A phenylalanine projecting from a helix marked the binding site on the target, VPS35 homolog B from Pentapetalae. Around it lay hydrophobic side chains, interspersed with polar and acidic ones. The binder was a nanobody, numbered sequentially along its chain, as was the target. Every structure and every verdict on binding came from computation, and none from measurement.

Target sequence: MVVASNADLGSKPPSSALSVRFQTVETLSNISAPELALQLFLQCAEAANDCDLEPVAYVFFTQAFILYEEEISDSRAQITAIHLIIETLQRMHVFGVENRDTLTHKATRYSAKLLKKPDQ

Starting nanobody: QVQLQESGGGLVQAGGSLRLSCAASGRTFSIILVGWFRQAPGTEREFVAAILWSDGSTYYADSVKGRFTISIDKAKNTVYLQMNSLKPEDTAVYYCAALVRLSRIRLYNYWGQGTQVTVSS

Computed backbone of the complex, before any changes:
């Protein structure tokens, strides 16, 4: 299954790009490739961010964390996913301090867990 | 499941007003947010306005700020779009949409069938 990329939508007005992303939500929720679904939900969060829709951006961004927590167990896929989450958050401006702090703490915690520590 | 039914569209002269309604039924407790979108012939559907189901926070596209007001009557499970100072470029089919959490990992977006708004010069 193919969903439009950010490159395909980048020339559209933000309100049109968001409409396209809303139309994909059911497909993303039924996708069997969680790494791809995570990437695409982050793109939905950016579309909401570009429309200044903080609560929608928050729902879509946290959906990426839910997929990470529930569906991604391969350590290499986890590293890729956390990098993408952090990069996406750095490009977004819509979140107020509380929501940004919540998302940042989560990303930092998961990143730290992926850095292996010596066994006891 | 959530079902949505729009109403209130019609023909109006430029400068006039209309109020659209979006009646929600079914599992309305699962609704996160209701939005209005519109599509004119030959164009892509675009975001217009949204309201958060829980606290009534409102959001607007730049093209409608100051002219349109979205509101909610939770007792009736109905969202309204008050459209004032209408322009011919507001002519479109208006759709309401509900972003719904069906489970921890499942988000869905349900759409109404649309209502036509035509603004004449």
């Amino acid at each position: 299954m193919v969903v439009a990329s950010n490159a395909d939508l980048g020339s559209k007005p933000p309100s049109s790009a968001l409409s396209v992303r809303f139309q994909t939500v059911e497909t993303l929720s039924n996708i069997s490739a969680p790494e791809l679904a995570l990437q695409l939900f982050l793109q939905c969060a950016e579309a909401a961010n570009d429309c200044d829709l903080e609560p929608v951006a928050y729902v879509f961004f946290t959906q990426a964390f839910i997929l990470y927590e529930e569906e991604i167990s391969d350590s290499r896929a986890q590293i890729t996913a956390i990098h993408l989450i952090i990069e996406t958050l750095q490009r977004m401006h819509v979140f107020g301090v509380e929501n940004r702090d919540t998302l940042t703490h989560k990303a930092t915690r998961y990143s730290a867990k992926l850095l292996k520590k010596p066994d006891q | 499941q959530v079902q949505l039914q729009e109403s209130g569209g019609g023909l109006v002269q430029a400068g006039g007003s209309l109020r659209l309604s979006c009646a929600a039924s079914g599992r309305t407790f699962s609704i996160i947010l209701v939005g209005w979108f519109r599509q004119a012939p030959g164009t892509e559907r675009e975001f217009v306005a949204a309201i958060l189901w829980s606290d009534g926070s409102t959001y607007y596209a730049d093209s409608v700020k100051g002219r349109f007001t979205i509101s909610i009557d939770k007792a009736k499970n109905t969202v309204y779009l008050q459209m004032n100072s209408l322009k011919p470029e507001d002519t479109a089919v208006y759709y309401c949409a509900a972003l719904v959490r069906l489970s921890r990992i499942r988000l869905y977006n349900y759409w109404g069938q649309g209502t036509q708004v035509t603004v004449s010069s």

In the starting model, binder framework residues F37 and W111 rested against that phenylalanine, target F22, while binder residues 44 to 47 made polar contacts with target K12, S15 and S19. CDR1 and CDR2 covered target L53, P55, V56 and V59, and CDR3 stretched from target F22 to E70. Each mutant below was made from the best design so far and carried three binder replacements, so its outcome belonged to them jointly.

The L99F+I105K+N109L change in CDR3 greatly decreased predicted affinity. K105 formed a salt bridge with target E70 but gave up isoleucine's packing and its backbone hydrogen bond to target Q63. F99 reached target F22, while L109 moved from target F22 and V25 to E26. The whole binder shifted, losing hydrogen bonds elsewhere.

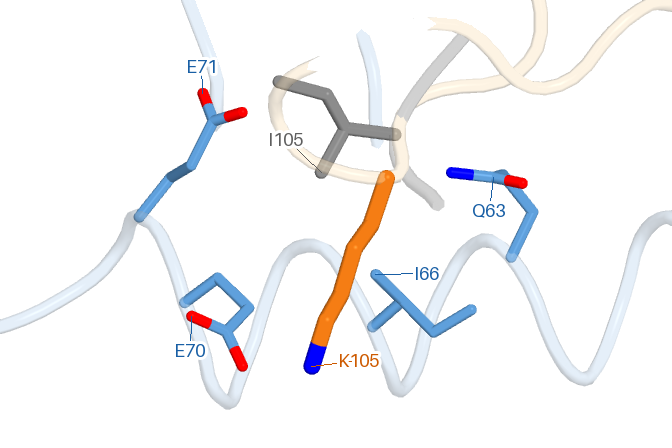
I105K is shown near target Q63, I66 and E70, with the old side chain gray, the new one orange and target residues blue. The close-ups each come from a single predicted structure, whose polar contacts are dashed; the text goes by what most predictions agree on, which may be fewer bonds.

There was reason to expect that L33I+L99I+I105T made binding much weaker. In CDR1, I33 still met target V56; I99 added target F22, and T105 kept isoleucine's partners. These contacts did not explain the decline, although elsewhere binder I32 and L107 both left target V59.

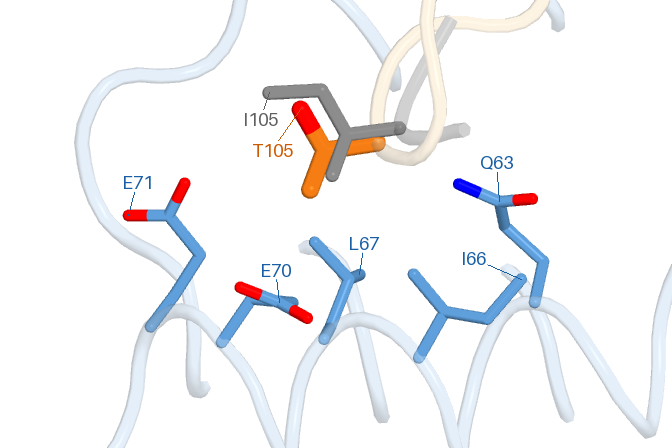
I105T is shown beside target Q63, I66 and E70.

Against the starting design, L33I+Y59G+Y108W likely won on predicted binding. I33 now touched target V59 as well as V56, whereas G59 in CDR2 surrendered tyrosine's packing against target L53 and P55. In CDR3, W108 lost a hydrogen bond to target N30 but lay across target E26, S29 and N30. The broader ring and differently branched I33 may have outweighed the losses. This mutant became the best design so far.

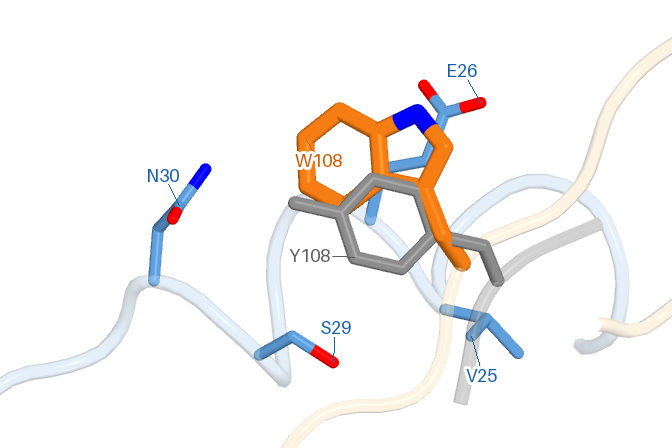
Y108W is shown with target E26, S29 and N30.

With L99F+R104K+L107Y, the binder's modelled hold became much looser. F99 added target F41, but Y107 exchanged a backbone hydrogen bond to target S29 for a hydrogen bond to Q63. K104 kept target E70 while losing Q63, I66 and E69. Two new rings may have displaced the CDR3 backbone from its partners.

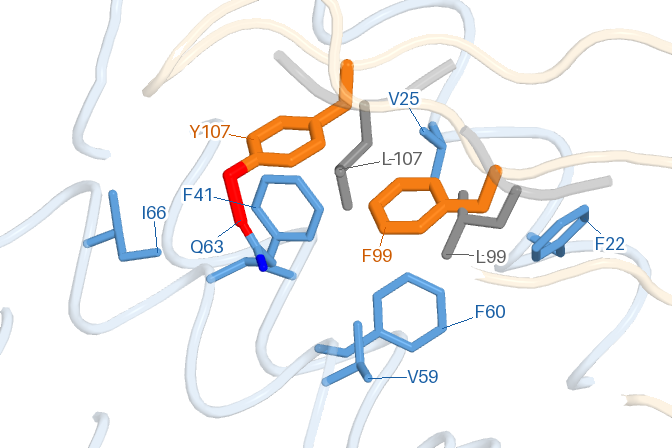
L99F and L107Y are shown among target F22, F41, F60 and Q63.

The I32G+S57N+R101G mutant's predicted engagement faded sharply, and it could not be placed reliably on the target. Previously, I32 had touched target V59, S57 in CDR2 had grazed target P55, and R101 had hydrogen-bonded to target Q63. The glycines removed two contacting side chains and may also have loosened their loops.

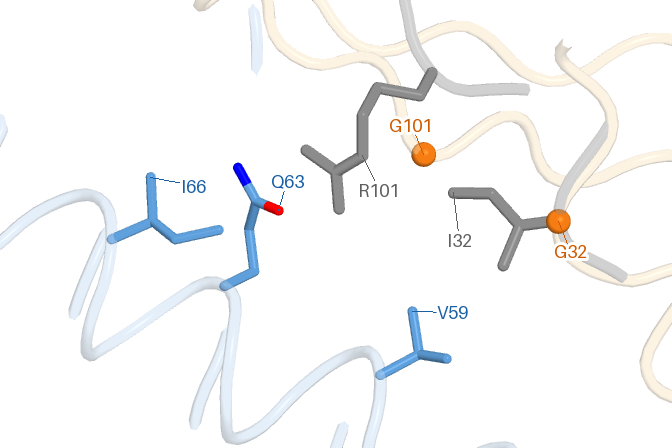
R101G and I32G are laid onto the earlier design's pose near target V59, Q63 and I66.

Within CDR3, the L102E+R104S+W108T change decreased predicted affinity. Position 102 made no lasting contact before or after. S104 offered a hydrogen bond to target E70 in place of arginine's salt bridges and packing, and T108 only brushed target V25 and E26. Both side chains were probably too short to cover the same surface.

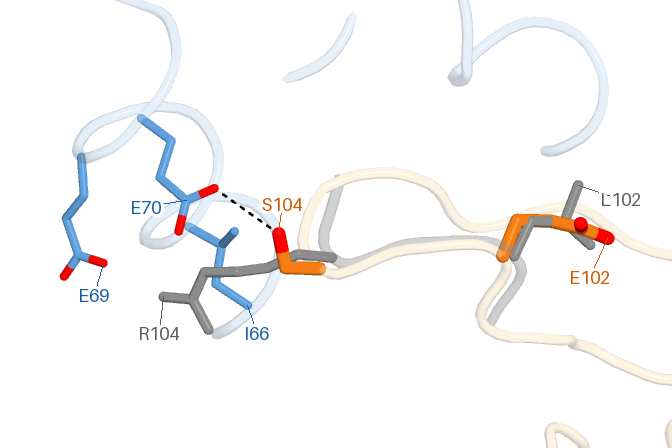
R104S and L102E are shown with target I66, E69 and E70.

I32L+L99T+N109S was expected to make binding much weaker, and no dependable arrangement of the complex emerged. I32 had met target V59, L99 had lain against target F22, V25 and F60, and N109 had hydrogen-bonded to the backbone of target F22. Small, polar threonine plausibly suited leucine's hydrophobic surroundings poorly.

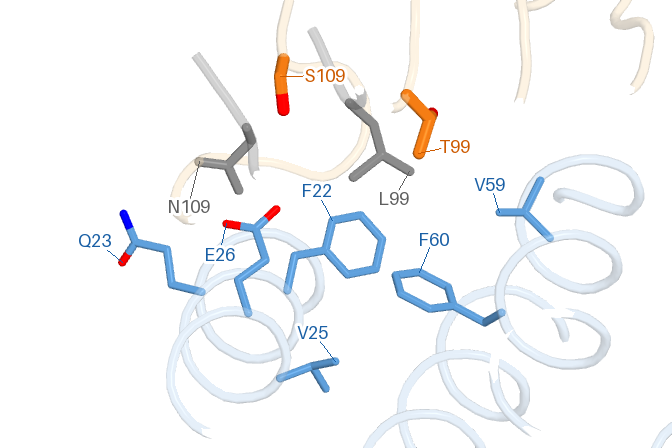
L99T and N109S are shown near target F22, V25 and F60.

Against the best design so far, I33L+R104K+N109Y likely lost heavily on predicted binding. L33 no longer reached target V59, K104 kept a salt bridge to target E70 but not E69, and Y109 touched target F22 without bonding to its backbone. Binder L99 also left target F22 and V25, perhaps disturbed by the bulky tyrosine.

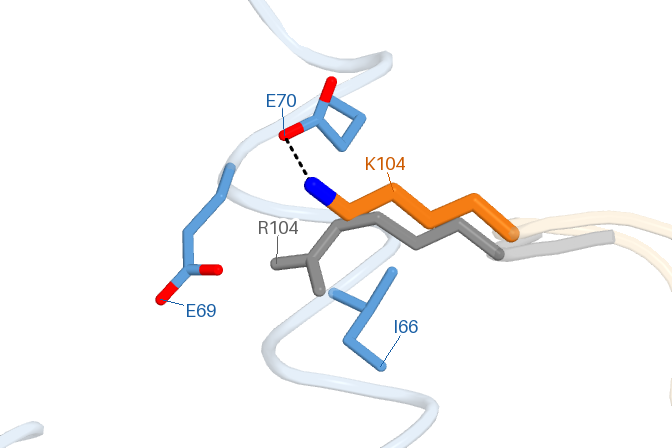
R104K is shown beside target I66, E69 and E70.

The computed effect of G59A+L99V+I105L was a much looser hold, with no trustworthy placement of the binder. G59 had only skimmed target L53, whereas I105 had rested against target L67, E70 and E71. Valine may have been too short to span target F22, V25 and F60, though no new contacts were available to support this.

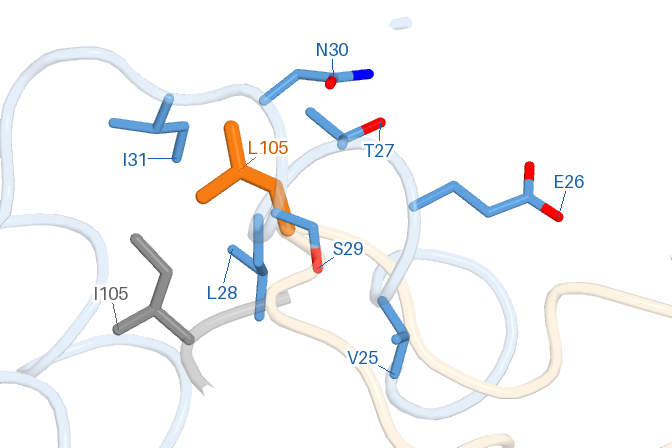
I105L is laid onto the earlier design's pose, with target V25 through I31 drawn.

Predicted engagement also fell steeply for L99V+R106Q+N109D, whose position on the target remained uncertain. R106 had made only glancing contacts, but L99 and N109 had both met target F22. Besides shortening residue 99, the mutant introduced an aspartate that target E26 may have repelled.

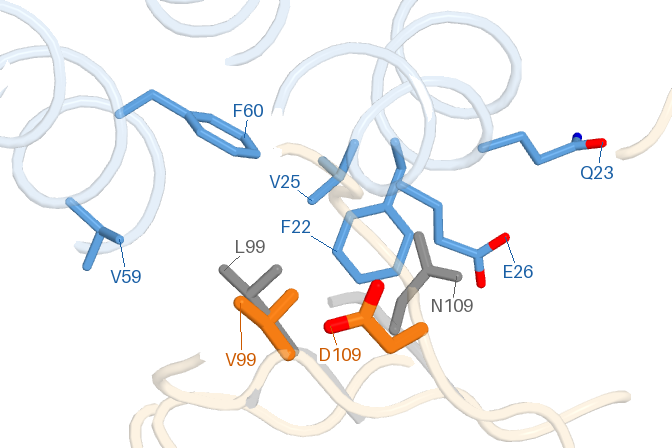
L99V and N109D are laid onto the earlier design's pose near target F22, V25 and E26.

The R106Y+W108H+N109R change greatly decreased modelled affinity. Y106 settled against target S29, and R109 gained a salt bridge to target E26 while moving its hydrogen bond from the backbone of target F22 to that of Q23. H108, however, kept only target E26 of tryptophan's partners, and binder I105 left target L67. The new contacts apparently could not repay the lost packing.

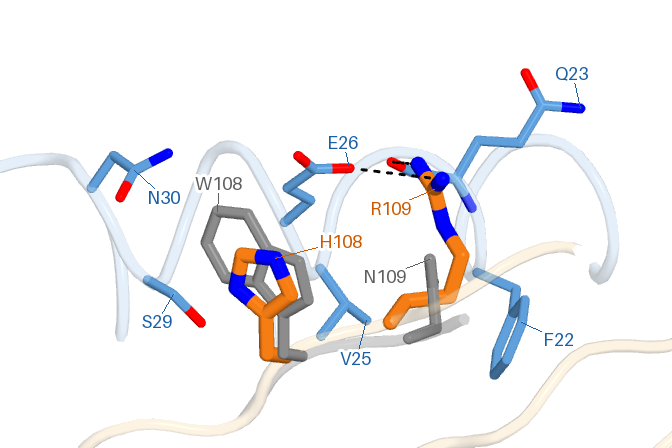
N109R and W108H are shown with target F22, Q23, E26 and N30.

There was reason to expect weaker binding from I33L+R104P+I105L. L33 traded target V59 for F22, and L105 traded target L67 for I66 while retaining its backbone hydrogen bond. P104 scarcely reached the target. Lacking a charge, proline could not pair with target E69 or E70, which may have contributed.

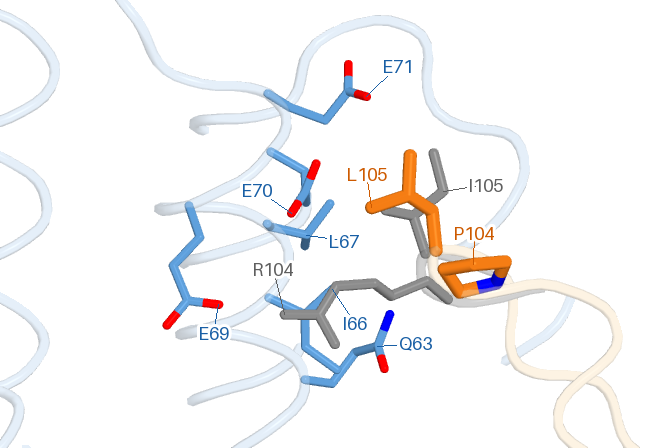
I105L and R104P are shown near target Q63, I66, E69 and E70.

Against the best design so far, L52I+A97L+R106K likely won on predicted binding. I52 in CDR2 still met target P55, and L97 in CDR3, like alanine before it, met target F22. K106 rested against target S29, which arginine had only grazed. Binder N109 and W111 stopped packing against target F22, so the larger L97 may have taken over that surface, although the contacts gave no clear explanation. All three replacements were carried forward.

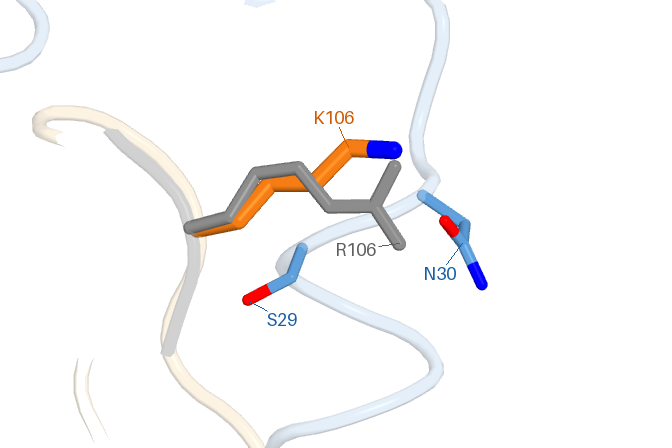
R106K is shown beside target S29 and N30.

With A50Y+R101K+I105L, the predicted hold became much looser, and no reliable complex was found. A50 in CDR2 had sat just within reach of target V56, where tyrosine may have lacked room. Lysine may also have failed to reproduce R101's hydrogen bond to target Q63, and leucine altered a side chain that had met target L67, E70 and E71.

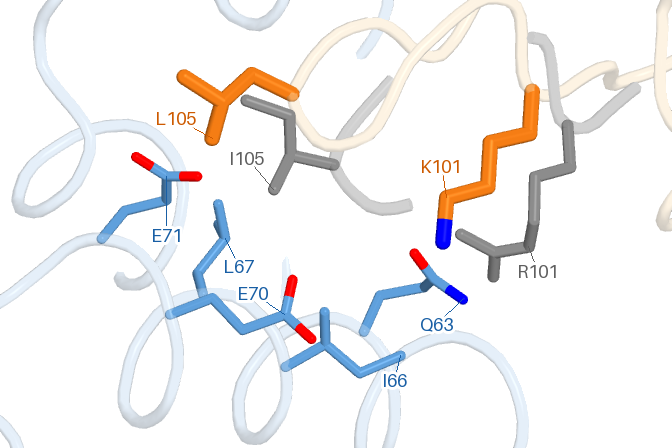
I105L and R101K are shown with target Q63, L67 and E70.

The R104N+L107V+N109L mutant's modelled engagement faded markedly. N104 lost the salt bridge to target E70, V107 kept target F41 but lost S29 and Q63, and L109 exchanged its hydrogen bond for packing against target F22 and V25. Added hydrophobic contact seemed a poor substitute for these polar links.

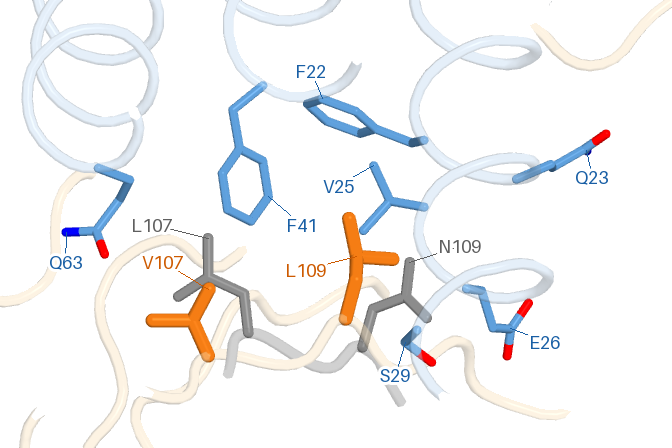
L107V and N109L are shown among target F22, V25, S29 and F41.

The T58F+I105Y+K106S change greatly decreased predicted affinity. F58 in CDR2 remained as marginal to target P55 as threonine had been, and S106 hardly reached target S29. Y105 hydrogen-bonded to target E70 but lost target L67, E71 and the backbone bond to Q63, suggesting that its ring did not fit isoleucine's place.

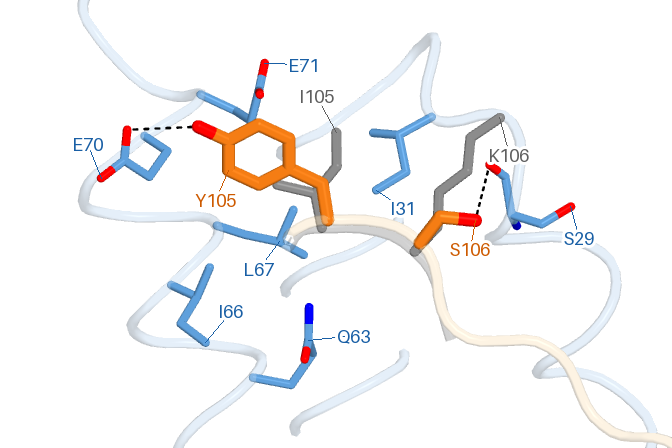
I105Y and K106S are shown with target S29, Q63, L67 and E70.

The best design overall was L33I+L52I+Y59G+A97L+R106K+Y108W, which had a confidently modelled interface and was predicted to bind better than the start.

Final nanobody: QVQLQESGGGLVQAGGSLRLSCAASGRTFSIIIVGWFRQAPGTEREFVAAIIWSDGSTGYADSVKGRFTISIDKAKNTVYLQMNSLKPEDTAVYYCLALVRLSRIKLWNYWGQGTQVTVSS

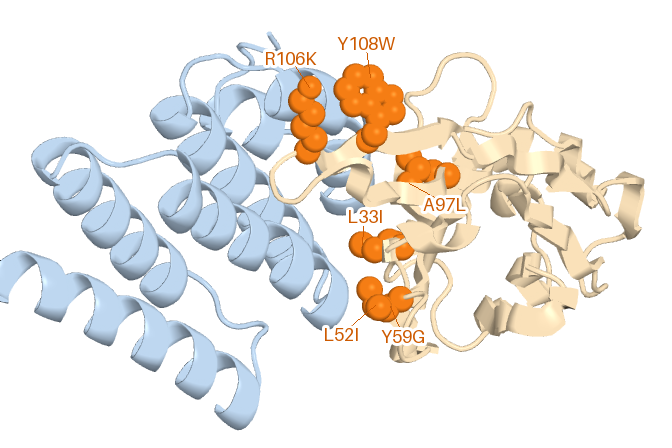
The final complex is shown with the target pale blue, the binder pale orange and side chains that differ from the start as orange spheres.

The predictions favored aliphatic side chains over the target's hydrophobic surface: binder L97 at target F22, L99 at target F22 and V25, and isoleucines at binder positions 32, 33 and 52 over target P55, V56 and V59. The unchanged framework supported these through binder F37 and residues 44 to 47.

Along the rest of CDR3, they favored R101 bonding to target Q63, R104 pairing with target E70, K106 against target S29, a broad W108 over target E26 and N30, and a small, neutral N109 bonding to the backbone of target F22. Binder I105 and L107 combined side-chain packing with backbone hydrogen bonds to target Q63 and S29, respectively.

They disfavored mutants that reshaped binder residues 99, 105 or 107, replaced R101, R104 or N109, or shrank W108, even when the exchange looked conservative. No replacement was tested alone, so these preferences remained inferences, but new contacts repeatedly failed to rescue designs that lost CDR3's backbone hydrogen bonds.